Fitting a minibinder to a flavin reductase-like protein

How does a small protein grip a surface that mixes positive charge with small nonpolar patches? The target here, a flavin reductase like domain-containing protein from Negativicutes, presents flexible lysines and arginines among prolines, glycines and exposed backbone. A binder has to cover the nonpolar parts while finding partners for the polar groups it takes out of water.

Target sequence: MNEHIEPFSYAEALMKALPKGVLLSTEKKGAMNTMVIGWGALGTNWGKPVLTVYVRESRLTRDYLDASGEFTVNVPLGAVDPEIIKVCGSKSGRDLDKIKTLSLTVQQGETVKAPAFKELPLTFECKVLFRQVEALENLAQQEGKWYPADQNGNKDRHIQYIAEITSAYIVK

Starting minibinder, 82 residues: SDFGLSEEDQKQLQIVLKVIREYFPNLTDKNILSVSVDDDPDDDDPDAKLFVVQFKDPDDDDGNIYTYFYKFKHGIFFILNV

In silico complex, binder last:
Amino acid sequence: MNEHIEPFSYAEALMKALPKGVLLSTEKKGAMNTMVIGWGALGTNWGKPVLTVYVRESRLTRDYLDASGEFTVNVPLGAVDPEIIKVCGSKSGRDLDKIKTLSLTVQQGETVKAPAFKELPLTFECKVLFRQVEALENLAQQEGKWYPADQNGNKDRHIQYIAEITSAYIVK
Amino acid sequence: SDFGLSEEDQKQLQIVLKVIREYFPNLTDKNILSVSVDDDPDDDDPDAKLFVVQFKDPDDDDGNIYTYFYKFKHGIFFILNV
């Protein structure tokens, strides 16, 4: 049973959790995928509560988001098994079924097809409204730190997704 | 501590720890719970390495565990903490 919340009532909880790692989860044609994110913002755009997330061009999640336009952000309330963060942040869904391997307790989203998890119960369901590849020219020394070019000149930039929060709740 | 790493990876780990200490200045080896180094599954360059460091903040009584992700590629460390 989901305990519904006002999205901004948990803004502090989300912002404090992000540097420790939270999950960004997606679905494409029945396949679920999850990864760790550490960046984000809550805000208001277009008269709506929105959640901003950033995903590098190389991630499987980028492919899923571009296809579905939907995601969840899954946030622990209190302690989380550190293996969840390690596996979800260091393995690719291309190579491993992270949800099965970690035995995450999955439920369907209410307004999106992306999953929620009992283990990270604070949940924001989101539908993408805006997508932009990062413009790097003002980062100066930060560009070299986060976006050095590979051997082919690729910088693996983040794509910024700004999404309407369509449901927010705590999984019970 | 060597964390089961090769000599090369141990040297690279010290660079990673220096960067982590910019945010956690009192971090010592006793606060480090695990270190792993593997291929980066999202990078098809066979020389790319992914460092994963799990640690506790020595200044934080809450017992929070942090997981930091760094890529080493072509002599350069990338901060991946997505």
């Amino acid at each position: 049973m989901n305990e519904h919340i006002e999205p901004f009532s948990y803004a502090e909880a989300l912002m404090k959790a992000l540097p420790k790692g939270v999950l960004l989860s997606t679905e494409k044609k029945g396949a679920m995928n999850t990864m760790v994110i550490g960046w984000g913002a809550l805000g208001t755009n277009w008269g709506k509560p929105v959640l901003t997330v950033y995903v590098r061009e190389s991630r499987l999640t980028r492919d899923y988001l571009d296809a579905s336009g939907e995601f969840t952000v899954n946030v622990p309330l209190g302690a989380v098994d550190p293996e969840i963060i390690k596996v979800c942040g260091s393995k690719s869904g291309r190579d491993l079924d992270k949800i099965k391997t970690l035995s995450l307790t999955v439920q369907q989203g209410e307004t999106v097809k992306a999953p929620a998890f009992k283990e990270l119960p604070l949940t924001f369901e989101c539908k993408v409204l805006f997508r932009q590849v990062e413009a790097l020219e003002n980062l100066a020394q930060q560009e070299g730190k986060w976006y050095p070019a590979d051997q082919n000149g690729n910088k693996d930039r983040h794509i910024q997704y700004i999404a309407e929060i369509t449901s927010a709740y705590i999984v019970k | 501590s060597d964390f089961g790493l090769s000599e090369e990876d141990q040297k690279q780990l010290q660079i990673v720890l220096k960067v982590i200490r910019e945010y956690f200045p009192n971090l010592t080896d006793k606060n480090i719970l695990s270190v792993s180094v593997d291929d980066d599954p999202d990078d098809d360059d066979p020389d790319a390495k992914l460092f994963v460091v799990q640690f506790k903040d020595p200044d934080d009584d809450d017992g929070n565990i942090y997981t930091y992700f760094y890529k080493f590629k072509h002599g350069i460390f990338f901060i991946l903490n997505v």

All structures here are computed, and each effect comes from comparing predicted interfaces, not from measurement. Each candidate is built on and compared with the working design, the best one so far.

1. What do Phe77Leu and Phe78Met do in the binder's fourth strand? Result: the predicted effect is positive, and both enter the working design. Phe78 rests on target Pro148, whereas Met78 also reaches target Trp146, perhaps because it is more flexible. Leu77 grazes target Lys145, where Phe77 has no lasting contact. Either substitution could account for the gain.

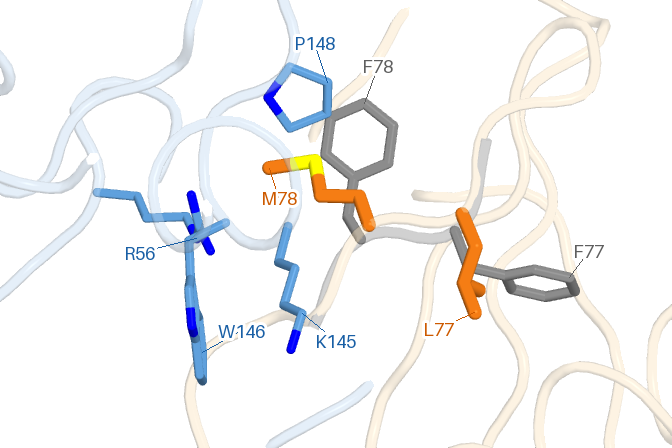
Phe78Met and Phe77Leu near target Arg56, Lys145, Trp146 and Pro148, with old side chains gray, new ones orange and target residues blue. The close-ups each come from a single predicted structure, whose polar contacts are dashed; the text follows the consensus of the predictions, so the two can differ.

2. How does Tyr68Arg in the third strand fare with Ile79Pro in the fourth? Result: the pair has a positive predicted effect and is carried forward. Tyr68 only brushes target Pro19, while Arg68 hydrogen-bonds to its backbone. Pro79 keeps isoleucine's packing against target Lys145 and Trp146 and its backbone bond to target Arg56, but loses the backbone bond to Lys145, as expected of a residue with no amide hydrogen. The arginine's bond, proline's rigidity or both may outweigh that loss.

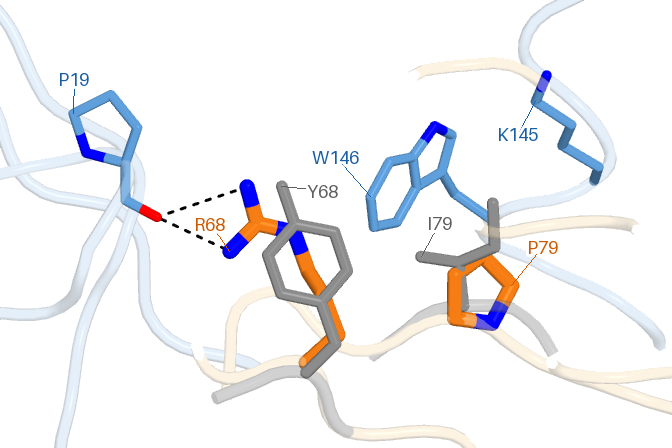
Ile79Pro and Tyr68Arg with target Pro19, Lys145 and Trp146.

3. What about Leu50Phe in the second strand and Ile76Val in the fourth? Result: the predicted effect is negative, so the working design stands. Both positions keep their partners, target Ser90 and Pro148 respectively, while binder Pro41 and Asp42 lose some packing. The contacts do not clearly explain the decline.

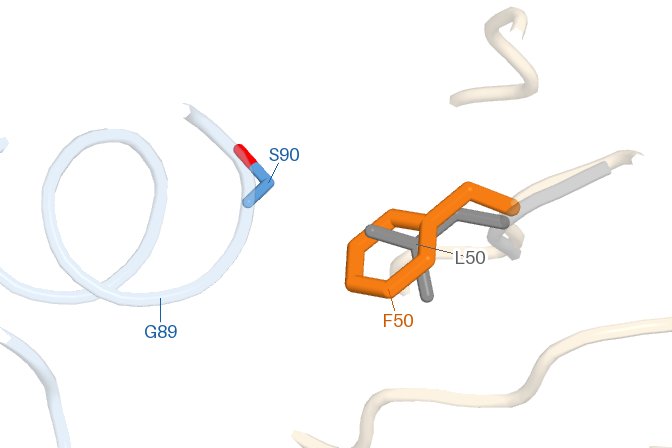
Leu50Phe beside target Gly89 and Ser90.

4. What happens when Tyr66Asp and Met78Asp put acids on the third and fourth strands? Result: a strongly negative predicted effect, and neither is kept. Tyr66 lies against target Pro19 and Lys20, but Asp66 hardly reaches the lysine. Asp78 forms a salt bridge with target Lys145 and still meets Trp146, yet gives up methionine's contacts with Arg56 and Pro148. Charge pairing seems a poor exchange for this packing.

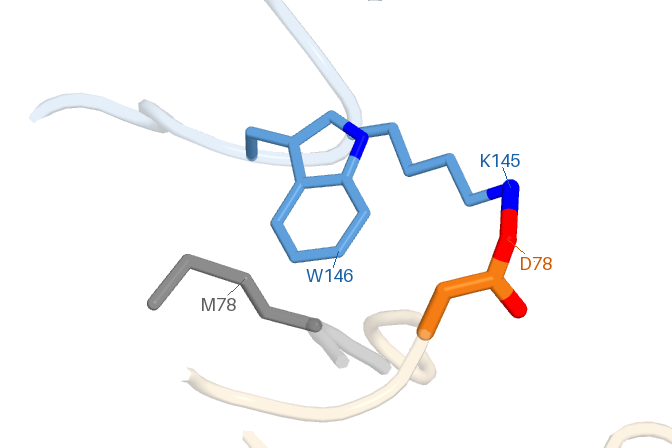
Met78Asp near target Lys145 and Trp146, with the old binder laid onto the new pose.

5. How does the third strand respond to Thr67Ser and Phe69Asn? Result: the predicted effect is strongly negative, and the candidate is dropped. In the working design, Thr67 touches target Ile85 and Phe69 covers target Gly89 and Ser90. The candidate has no reliably predicted position on the target, so its contacts are unknown. Removing a methyl group and an aromatic ring plausibly costs packing on this target helix.

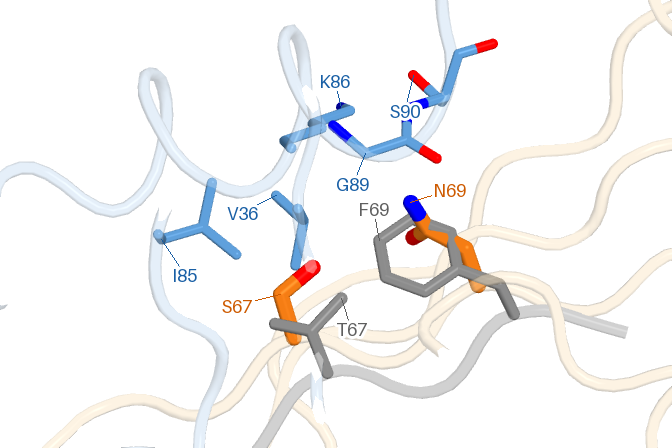
Phe69Asn and Thr67Ser with target Ile85, Gly89 and Ser90.

6. What follows from Asp42Lys, a charge reversal in a binder loop, plus Leu77Met? Result: the predicted effect is negative, and both are set aside. Asp42 forms salt bridges with target Arg59 and Arg94. Lys42 hydrogen-bonds to the backbone of target Gly89 but brings positive charge close to Arg59. Met77, like leucine, only skims target Lys145, making the charge reversal the likelier cause.

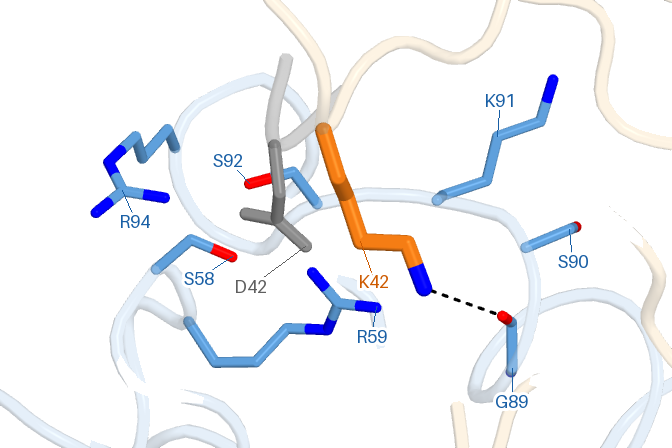
Asp42Lys among target Arg59, Gly89, Ser92 and Arg94.

7. Where do Val52Leu in the second strand and Asn81Val in the tail lead? Result: to a large negative predicted effect, leaving the working design unchanged. Asn81 makes a backbone hydrogen bond with target Gly38, lies against Trp39 and His158, and hydrogen-bonds to that histidine. Val81 instead settles on target Val36 and Ile37. Leu52 meets target Lys86 more fully than valine does, but the loss of the tail's polar anchoring may matter more.

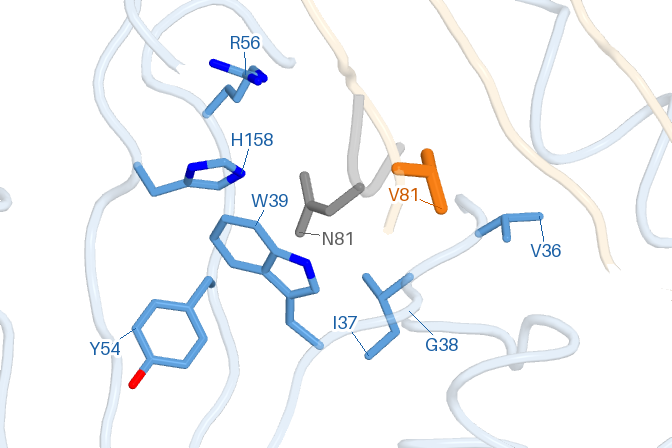
Asn81Val with target Val36, Ile37, Gly38, Trp39 and His158.

8. What if Gln54Trp and Asn81Leu replace two amides with hydrophobic side chains? Result: the predicted effect is strongly negative, and neither is adopted. Gln54, on the second strand, hydrogen-bonds to the backbone of target Pro82, and Asn81 to target Gly38 and His158. No trustworthy arrangement emerges for the candidate. Lost hydrogen bonds and tryptophan's bulk are both possible reasons.

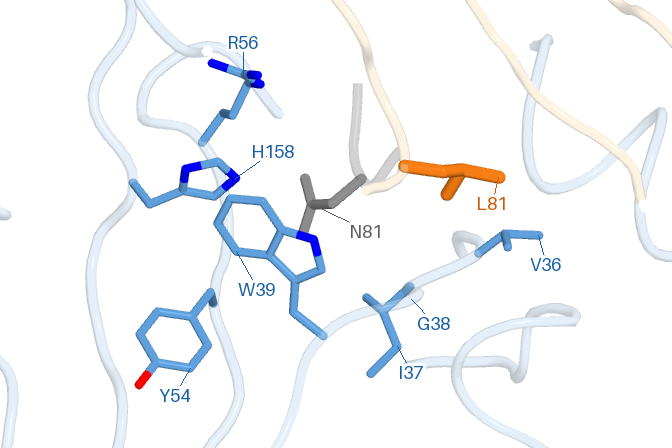
Asn81Leu near target Gly38, Trp39 and His158.

9. How do Ile65Leu and Phe69Gly compare with the working design? Result: their predicted effect is strongly negative, so they go no further. Ile65, in a loop, sits on target Pro82, and Phe69 on target Gly89 and Ser90. The candidate cannot be placed with confidence. Glycine removes the ring and tends to destabilize strands, making it the stronger suspect, although leucine may contribute.

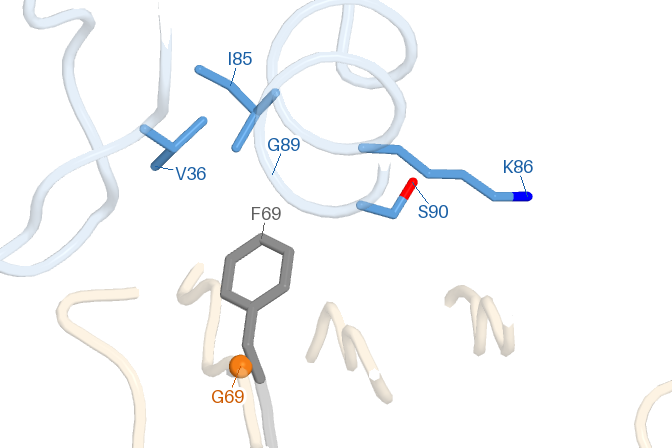
Phe69Gly facing target Ile85, Gly89 and Ser90.

10. What comes of Ser36Arg in the first strand together with Leu77Phe? Result: a strongly negative predicted effect, and the working design stays. Ser36 lightly touches target Lys86, whereas Arg36 lands near target Lys91, where repulsion is likely. Phe77 has only glancing contact with target Lys145 and Pro148, adding little to leucine's. It also undoes part of the first candidate, so the arginine cannot take all the blame.

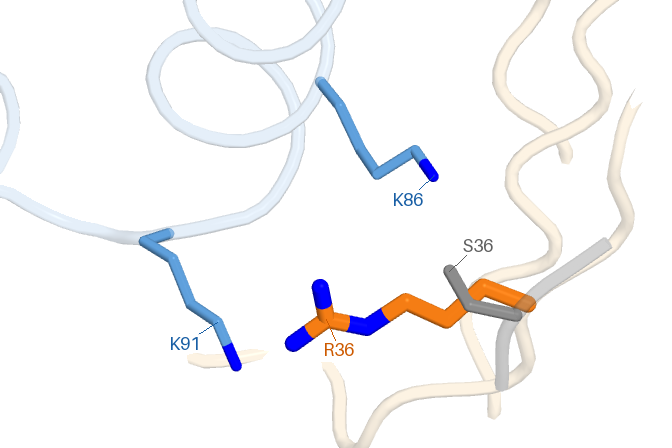
Ser36Arg beside target Lys86 and Lys91.

11. Do Met78Tyr and, at the binder's last residue, Val82Pro make a difference? Result: the predicted effect is about neutral, and they are not retained. Tyr78 keeps target Pro148 but trades Arg56 and Trp146 for Asp150. The new proline keeps target Val36, exchanges Ile37 for Gly38 and lacks valine's backbone bond to target Arg59. These trades may roughly cancel.

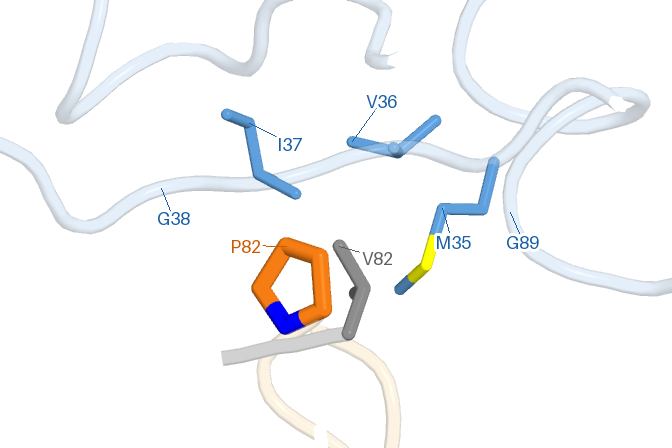
Val82Pro with target Val36, Ile37 and Gly38.

12. What is the effect of Leu77Ala with Asn81Arg? Result: it is predicted to be strongly negative, and both are discarded. Leu77 has little contact to lose, while Asn81 fits against target Gly38, Trp39 and His158. The new complex is too uncertain to read, but a long, charged arginine may not fit where a compact amide does.

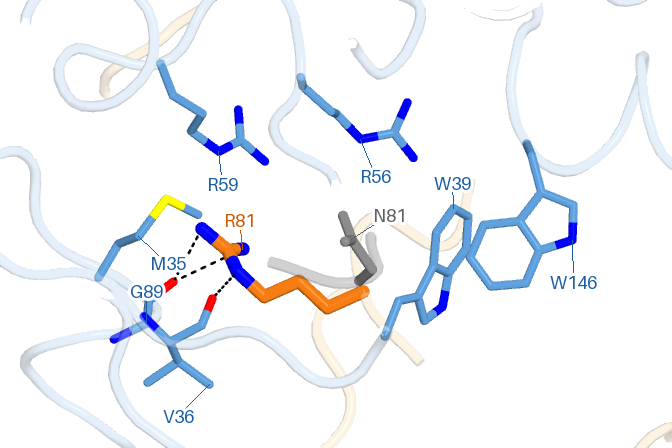
Asn81Arg near target Trp39, Arg56, Arg59 and Trp146.

13. How do Leu50Val and Met78Phe fare? Result: the predicted effect is positive, and this becomes the working design. Val50 loses leucine's contact with target Ser90. Phe78, the starting residue, now lies along target Pro148, Ala149 and Asp150, leaving methionine's partners Arg56 and Trp146. Elsewhere, binder Asp38 gains a hydrogen bond to target Ser90, and binder Asp40 a salt bridge with target Arg59. Swaps in both directions at position 78 accompany gains, so the partner substitutions or the surroundings may be what counts.

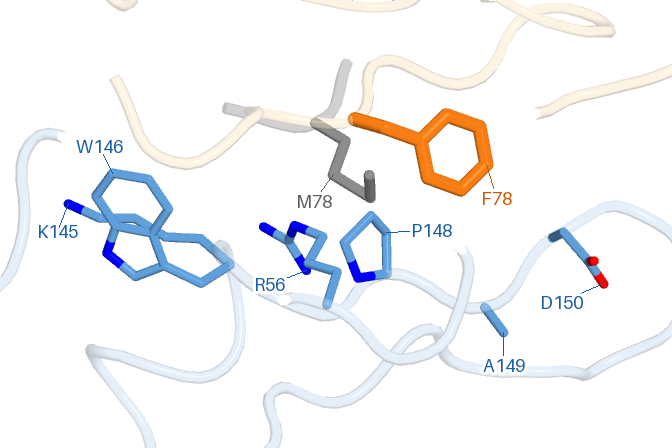
Met78Phe with target Trp146, Pro148, Ala149 and Asp150.

14. What happens with Glu22Ile in the first helix and Asp42Pro in the loop? Result: the predicted effect is large and negative, so neither stays. Glu22 pairs with target Lys145, while Asp42 pairs with target Arg59 and hydrogen-bonds to the backbone of target Leu60. The candidate's placement is unresolved, but neither new side chain can form a salt bridge, which may explain the drop.

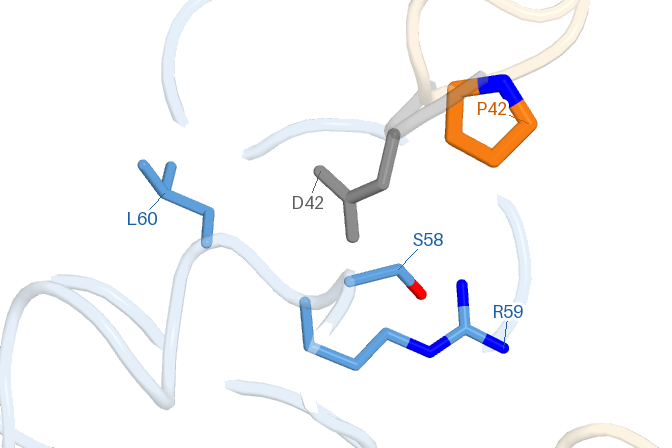
Asp42Pro near target Ser58, Arg59 and Leu60, with the candidate laid onto the earlier design's pose.

15. What do Tyr23Asp in the first helix and Lys73Thr in the third strand bring? Result: a negative predicted effect, and the working design holds. Tyr23 hydrogen-bonds to target Lys145, and Lys73 just reaches target Gln151. Neither replacement keeps a consistent contact. Aspartate has a suitable charge for lysine but is probably too short from here.

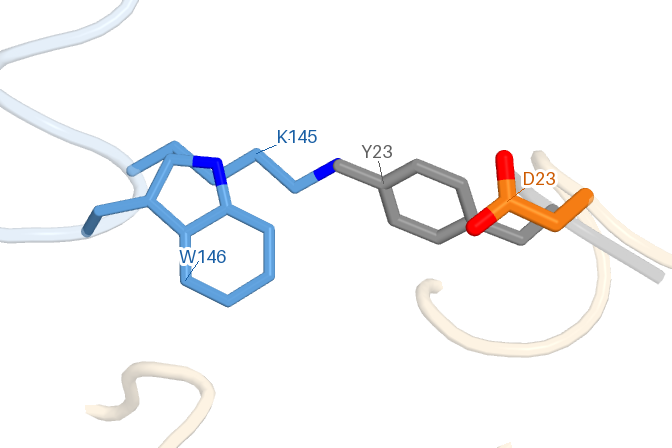
Tyr23Asp with target Lys145 and Trp146.

16. How does the design take Pro41Asp in the loop and Val82Ile in the tail? Result: essentially no predicted change, and the pair is not carried forward. Pro41 rests on target Lys91 and Ser92, whereas Asp41 sits by the like-charged target Asp95. Ile82 retains target Gly38 but leaves Val36 and Ile37. New contacts may compensate: binder Asp42 bonds to target Ser92, and binder Phe69 reaches target Ile85 and Lys86.

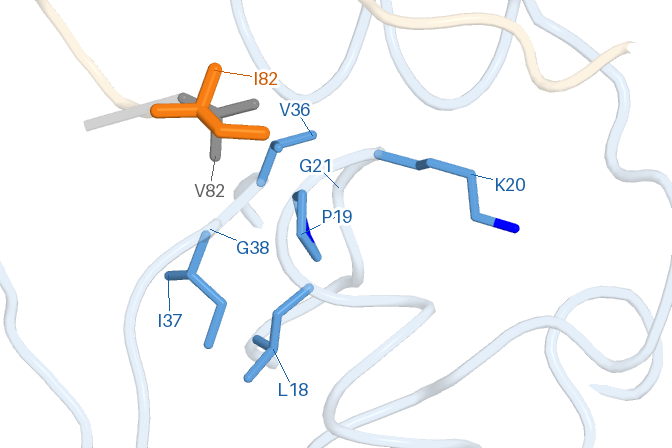
Val82Ile beside target Val36, Ile37 and Gly38.

17. What about Asp42Tyr combined with Phe69Asn? Result: the predicted effect is strongly negative, and neither is kept. The pair removes an acid that meets target Arg59 and the ring that covers target Gly89 and Ser90. With no dependable model of the new complex, either loss, or both, could be responsible.

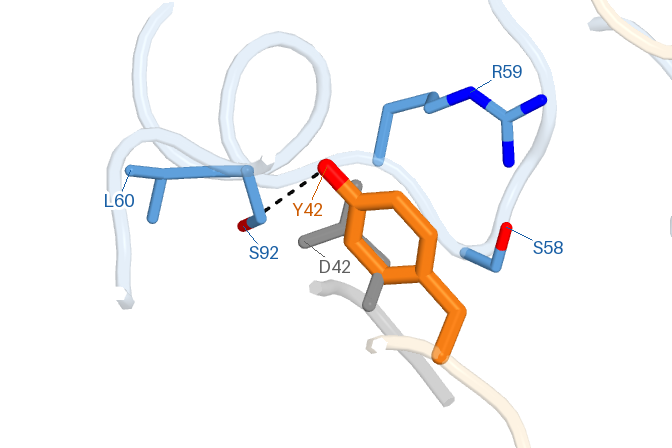
Asp42Tyr near target Ser58, Arg59, Leu60 and Ser92.

The best design overall is candidate 13. It differs from the start by Leu50Val, Tyr68Arg, Phe77Leu and Ile79Pro, ranks far above it in the predictions, and has a confidently modelled interface.

Final sequence: SDFGLSEEDQKQLQIVLKVIREYFPNLTDKNILSVSVDDDPDDDDPDAKVFVVQFKDPDDDDGNIYTRFYKFKHGILFPLNV

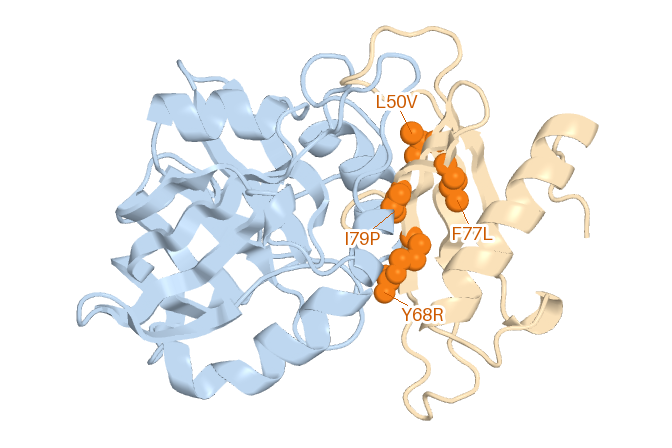
The whole final complex, with the target pale blue, the binder pale orange and side chains that differ from the start as orange spheres.

What does this target want? Because substitutions come in pairs, lessons about single positions are inferences. The predictions favor acids within reach of the target's positive charges: binder Glu22 at target Lys145, Asp38 at Lys91, and Asp40 and Asp42 at Arg59. They also favor hydrogen-bonding residues, with binder Tyr23 meeting target Lys145, and binder Gln54, Arg68 and Asn81 meeting the target's backbone.

For packing, the predictions favor aromatic rings at binder positions 66 and 69, over target Pro19 and Lys20 and over Gly89 and Ser90 respectively. Position 78 suits a large, uncharged side chain against target Pro148, and proline fits at 79. Binder positions 41 and 82 appear more forgiving. The changes to avoid are positive charge beside target Arg59 or Lys91, small or short polar residues in place of the large packing side chains, and replacement of binder Asp42, Phe69 or Asn81, since every candidate that alters one of those has a negative predicted effect.